# Reading a minibinder interface on the manganese transport regulator

The starting design was a 70-residue minibinder with two helices, set against the manganese transport regulator from Bacillota.

Target sequence: MSPSLEDYLEAVLEIADEGGARTTDVAERLGVSKASVNQAMGILADHGLVERERYGPVFLTENGMALAQAVQRRHQTIKAFLMTVLGVDEEVAEKDACQIEHVISKDTMNRIIEYMERRQGE

Starting design: SEEKRRLLRVYLQRARNSAKQARVYARLIRRARSRGDASPEEMARLEQGLRDARRSFRHYRALFIRLARQ

This is the structural model for those sequences.
């Protein structure tokens, strides 16, 4: 299954610092070609989520930061559910959390998140 | 112990990520000021993001130090 635009945005968040994220690092992180990264960055830029100069690093915008952080929180919540509720080992939980986000319904996702938020608050 | 070492790595990584996010917000603030095109609401959101990232950094640094001293 190829990475979604949200997967690209989360990868940029994880790689970037004040100097941005290099497309080669994003490609390596996601296991895709640099051409695929460049295409995805163009789409993200069109949506106002990233900026870059030609051949330069990719920078998150304010909206890109907000969305990337929301995606990251969702990912970490599902991973925590797999690990702490179901007892899944961390490495397997990381891989499964990524795949679960692509295949389950939004309603099921929201119920997992609500469950974990209630558990944390209690 | 193995669990202690694992938690220390998690806390260190989260602190490092928070520090990176703080640097990204700082850059966004500097860029917005230089361009002069940010609304007061946008600037307030960016400054809140910077404060939140710095708070997160301090939180995970404190967790790391506390666990490391045990």
């Amino acid at each position: 299954m190829s990475p979604s635009l949200e997967d690209y945005l989360e990868a940029v968040l994880e790689i970037a610092d004040e100097g941005g994220a290099r497309t080669t690092d994003v490609a390596e992180r996601l296991g895709v070609s640099k051409a695929s990264v460049n295409q995805a960055m163009g789409i993200l830029a069109d949506h106002g989520l990233v900026e870059r100069e030609r051949y330069g690093p990719v920078f998150l915008t304010e909206n890109g930061m907000a969305l990337a952080q929301a995606v990251q929180r969702r990912h970490q919540t599902i991973k925590a559910f797999l690990m702490t509720v179901l007892g899944v080992d961390e490495e397997v939980a990381e891989k499964d959390a990524c795949q679960i986000e692509h295949v389950i319904s939004k309603d099921t996702m929201n119920r997992i998140i609500e469950y974990m938020e209630r558990r944390q608050g209690e | 112990s193995e669990e202690k070492r694992r938690l220390l790595r998690v806390y260190l990584q989260r602190a490092r990520n928070s520090a990176k996010q703080a640097r990204v917000y700082a850059r966004l603030i500097r860029r917005a000021r230089s361009r002069g095109d940010a609304s007061p609401e946008e600037m307030a959101r960016l400054e809140q993001g910077l404060r939140d990232a710095r708070r997160s950094f301090r939180h995970y640094r404190a967790l790391f130090i506390r666990l490391a001293r045990q």

Helix 1 made most of the contact, laying Q21, V24 and Y25 around target M65 and pairing arginines with target E18 and E51. Helix 2 met the target at E62. All structures and outcomes here were computed from models, not measured.

## The patch around target T61 and E62

The first variant, L46K, changed a helix 2 leucine that rested against target E62. What L46K did, basically, was sharply reduce predicted binding, and the start remained the running best. No reliable pose emerged. Lysine beside glutamate looks attractive, but the leucine's nonpolar packing may have mattered more.

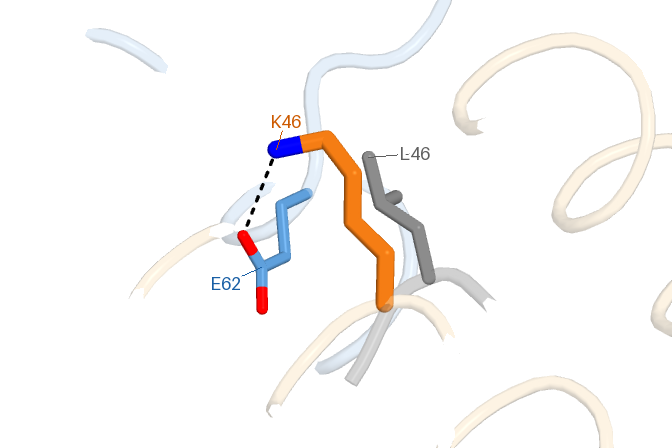
L46K beside target E62, with the old side chain gray, the new one orange and the target's residues blue. Only one of the repeated predictions is pictured each time, with dashes for its possible hydrogen bonds; the text goes by what most predictions agree on, which may be fewer bonds.

L28A shortened a helix 1 leucine that touched target T61. According to the structural model, it greatly decreased binding. The binder could not be placed with confidence; alanine was probably too small to fill the space.

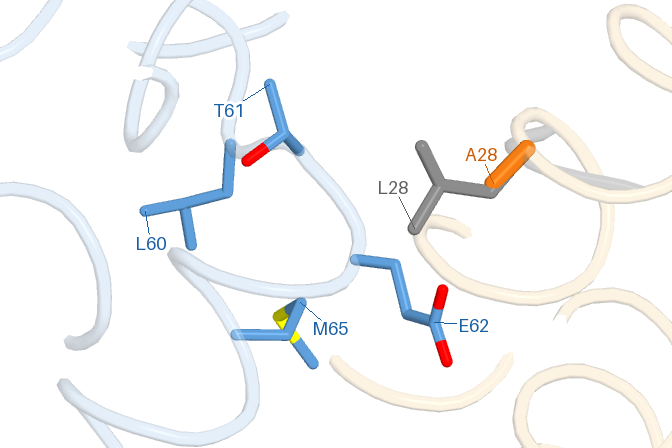
L28A laid onto the earlier pose, near target L60, T61, E62 and M65.

## Helix 1 across target E51 and M65

R31N replaced an arginine that formed a salt bridge with target E51. Judged against the running best, its predicted hold was neither firmer nor looser, and the change was not kept. Asparagine made no steady contact, suggesting that this bridge was dispensable, perhaps because binder R35 also paired with E51.

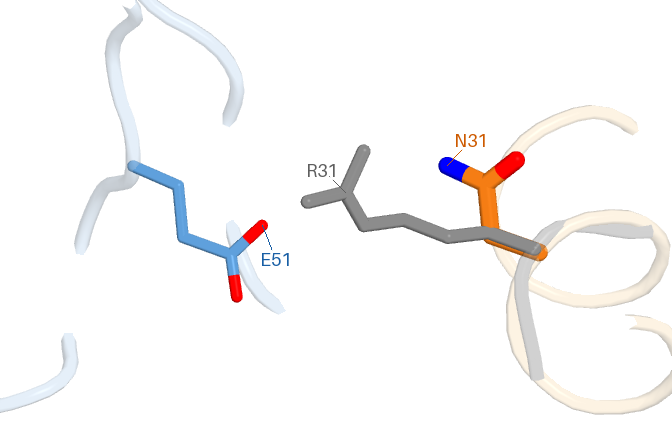
R31N near target E51.

Y25R changed a tyrosine that lay against target M65 and hydrogen-bonded to target Q69. This variant was expected to bind far more weakly than the running best. It had no dependable pose, possibly because a flexible, charged side chain was a poor substitute for a ring against methionine.

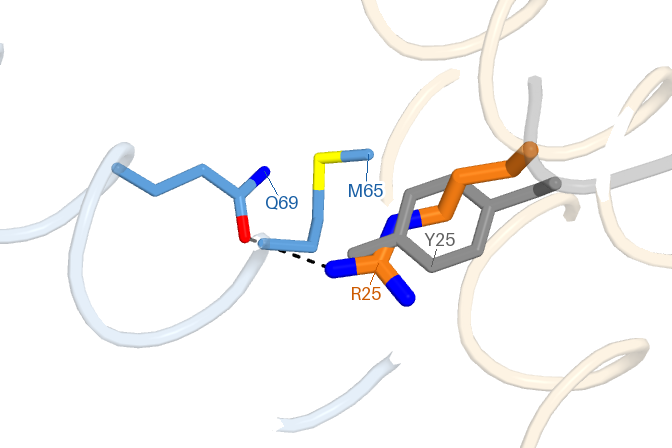
Y25R with target M65 and Q69.

L28M returned to the leucine touching target T61. Carrying L28M, the binder was predicted to attach much more firmly, and this became the running best. Methionine packed against target E62 and M65, probably helped by its longer, unbranched reach. Elsewhere, binder R6 gained contacts with target M83 and G87, while binder K20 lost its bond to target E14 and binder V24 left target D17.

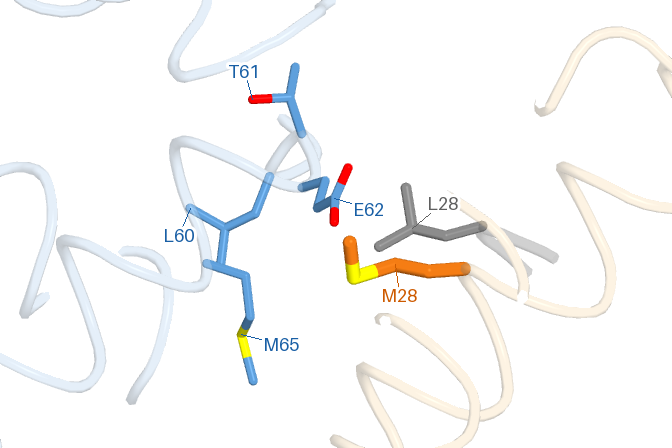
L28M among target L60, T61, E62 and M65.

## The flanks of the interface

L7F and R45M came together: binder L7 had touched target T84, and binder R45 had packed and formed a salt bridge with target E62. With both aboard, predicted affinity fell steeply. No trustworthy pose resulted, so the added bulk and the removed charge could not be told apart as causes.

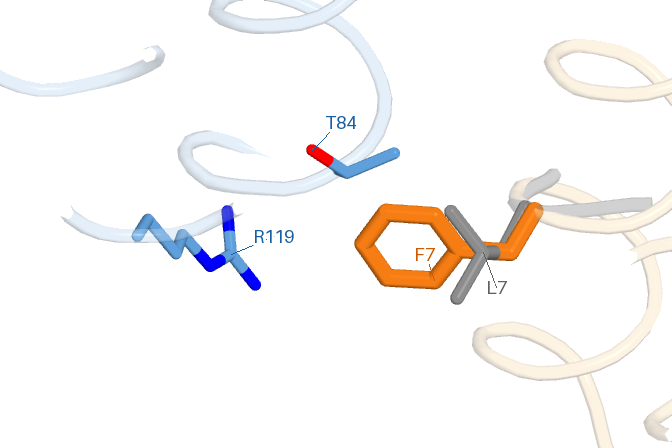
L7F laid onto the earlier pose, near target T84 and R119.

K20R changed a lysine that, in the running best, touched target A16 and hydrogen-bonded to its backbone. Its basic effect was a large drop in computed binding. Arginine made the equivalent contacts with target E14 instead. Since the charge was unchanged, its larger head group may have fitted poorly beside the target's loop.

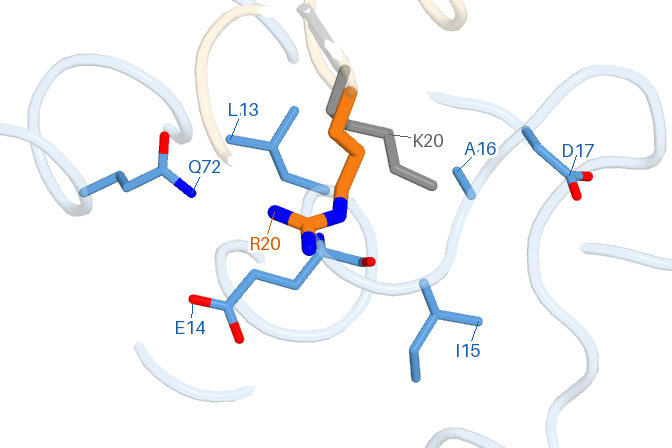
K20R beside target L13 through D17 and Q72.

## The center, around target L13, Q69 and Q72

Y25H altered the tyrosine that now packed against both target M65 and Q69, still hydrogen-bonding to the latter. The model indicated greatly decreased binding and offered no reliable pose. Taken with Y25R, this suggested that the site favored tyrosine's combination of a broad ring and a far-reaching hydroxyl.

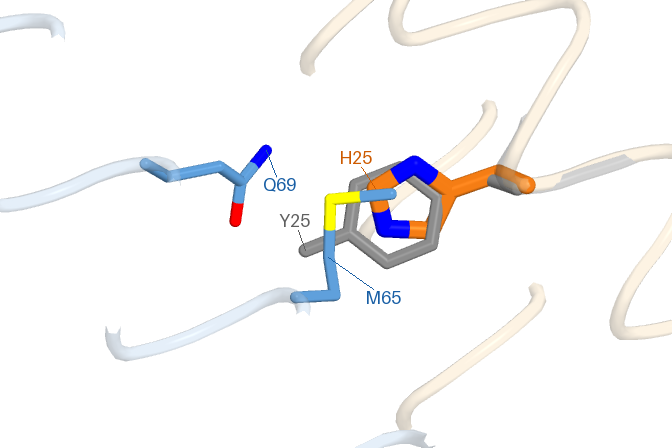
Y25H with target M65 and Q69.

V24W enlarged a valine that sat against target M65. Next to the running best, its modelled hold was far looser. No convincing placement was found; tryptophan was probably too bulky for this closely packed spot.

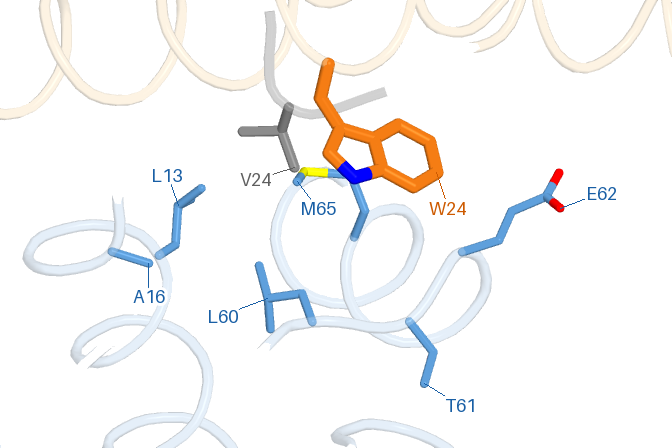
V24W near target L13, A16, L60 and M65.

Q21T replaced a glutamine that packed against target M65 and Q69 and hydrogen-bonded to target Q69 and Q72. The expectation for this variant was much weaker binding than the running best. Threonine only grazed Q69, and the pose shifted: contacts formed with target E14, D17 and E18, but binder R6 left target M83 and G87. Threonine apparently lacked the reach to reproduce the amide's hydrogen bonds.

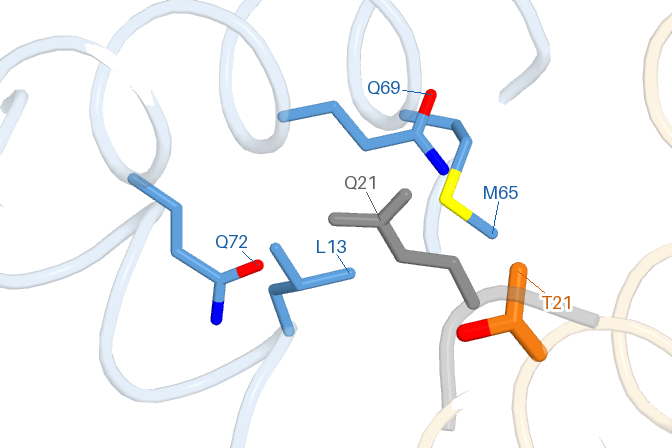
Q21T among target L13, M65, Q69 and Q72.

L7Y and N17Y put tyrosines where the binder had touched target T84 and Q72, respectively. Carrying both, it was predicted to attach far less firmly. Y7 found no steady partner, and Y17 merely brushed target L13 and Q72. Contacts elsewhere were traded just as with Q21T. The rings may have been too large, though neither could be blamed alone.

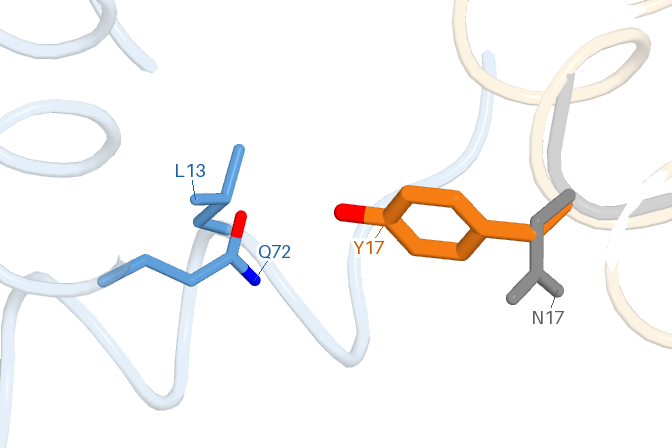
N17Y near target L13 and Q72, with the old binder laid onto the new pose.

## Helix 2 and the target's glutamates

E42Q neutralized a binder glutamate lying close to the like charge of target E62. With this change, predicted affinity rose, and E42Q joined L28M in the running best. Glutamine hydrogen-bonded to E62, probably turning a repulsion into an attraction with almost no change in size.

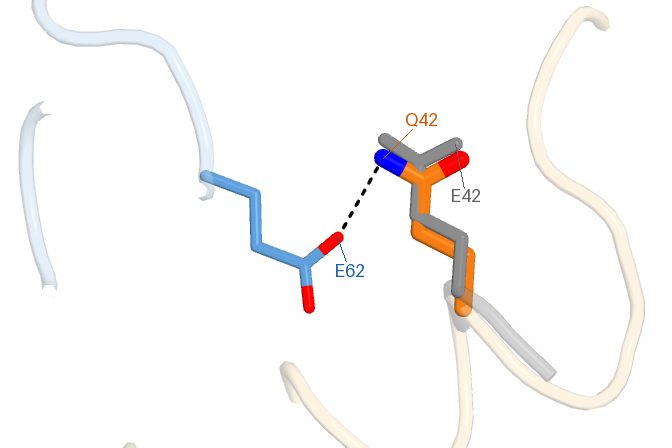
E42Q beside target E62.

Y60R changed a helix 2 tyrosine that hydrogen-bonded to target E122. What it did was cut predicted binding severely. Arginine made no lasting contact despite its complementary charge, and the pose moved. Among other rearrangements, binder R6 lost its packing with target M83 and G87 and took over the bridge to target E90 from binder R9. The tyrosine may have helped set the binder's orientation.

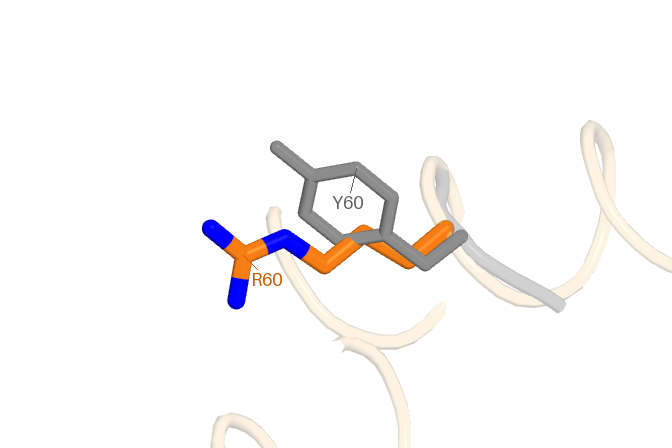
Y60R, with the old binder laid onto the new pose and no target residue close enough to draw.

## Helix 1 and the target's loops

K20Q and R27A were made together. Binder K20 had contacted target A16, while binder R27 had lain against target E18 and F59 and bonded to the E18 backbone. According to the model, the pair increased binding, and both were carried forward. Q20 hydrogen-bonded to the backbones of target L13 and A16 and touched target E14; A27 still touched E18. Binder R14 gained target Q76, although binder M28, Q42 and L46 lost their contacts with target E62. An amide can both donate and accept hydrogen bonds, which may have suited the exposed backbone, but neither change was tested alone.

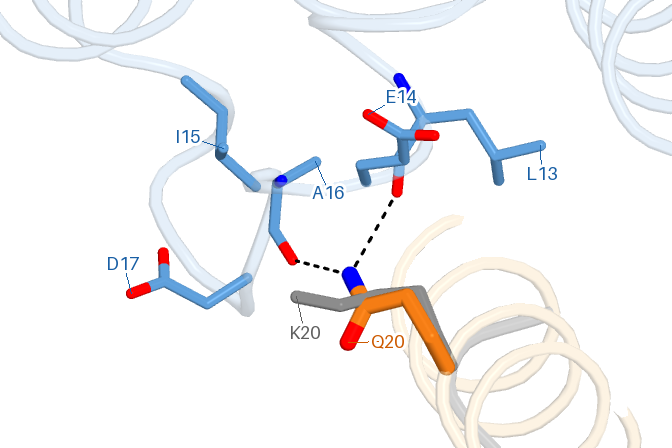
K20Q beside target L13 through D17.

R6Y and A27K followed. Binder R6 had packed against target M83 and G87, bonded to the G87 backbone and paired with target D89; binder A27 had touched target E18. Judged against the running best, the predicted hold was much looser, with no credible pose. Losing the arginine's network was a plausible cause, though the lysine could have contributed.

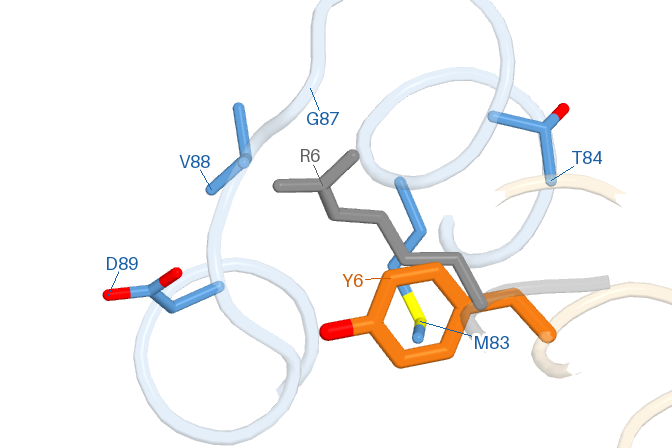
R6Y near target M83, T84, G87, V88 and D89.

## The face of helix 1 over target M65

Q21I put a nonpolar side chain in place of the glutamine that touched target L13, M65 and Q69 and bonded to target Q69 and Q72. The variant was expected to bind more weakly than the running best. In a shifted pose, isoleucine met target L67 and A70, while binder R14 and Y25 lost their packing with target Q76 and Q69, respectively. As with threonine, the missing amide bonds probably let the helix slip.

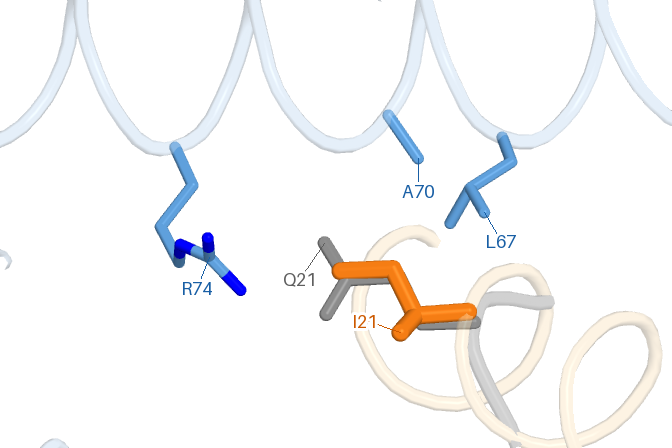
Q21I near target L67, A70 and R74, with the old binder laid onto the new pose.

V24I and R35L changed a valine nestled against target L13 and M65 and an arginine paired with target E51. Carrying these, the binder was predicted to attach much less firmly, and its placement was uncertain. Crowding at binder position 24, loss of the salt bridge, or both could have been responsible.

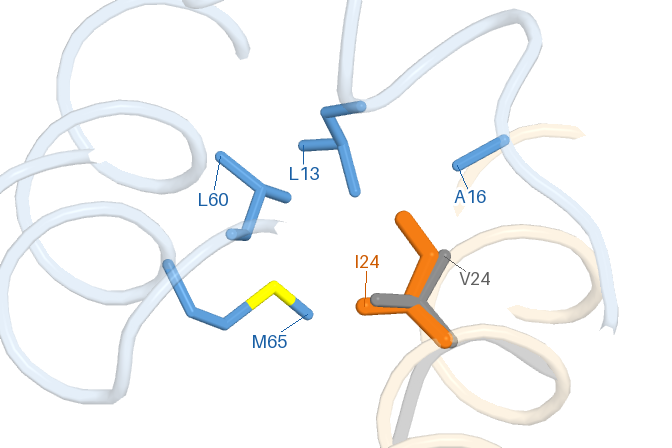
V24I laid onto the earlier pose, near target L13, A16, L60 and M65.

## The whole interface

The best design carried K20Q, R27A, L28M and E42Q, and was predicted to bind far better than the start, with a confidently modelled interface.

Final design: SEEKRRLLRVYLQRARNSAQQARVYAAMIRRARSRGDASPEQMARLEQGLRDARRSFRHYRALFIRLARQ

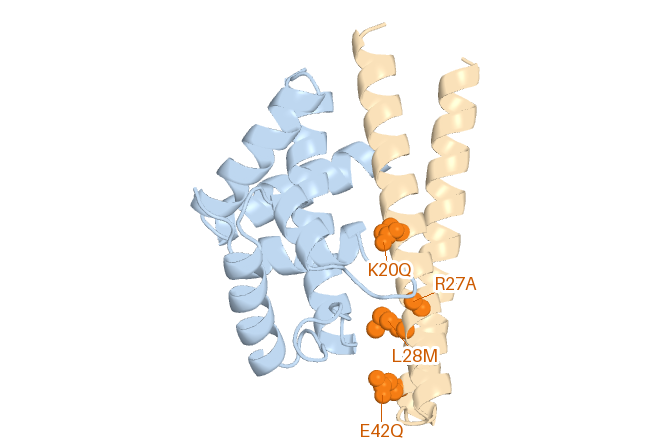
The final complex, with the target pale blue, the binder pale orange and side chains that differ from the start as orange spheres.

The predictions favored a helix centered on target M65, with a compact valine at binder position 24, tyrosine at 25 and methionine at 28. They favored glutamine at 21 to bond with target Q69 and Q72, and a neutral amide at 42 over an acid near target E62. Glutamine at 20, bonding to target backbone, was favored together with alanine at 27.

Around that center, binder arginines met target acids: R6 with D89, R9 with E90, R30 with E18, R35 and the apparently replaceable R31 with E51, and R45 with E62. The predictions argued against great bulk at binder position 24, alanine at 28, threonine or isoleucine at 21, and arginine at 20. They also disfavored trading binder Y25, L46 or Y60 for a positive charge, even where a target glutamate lay nearby.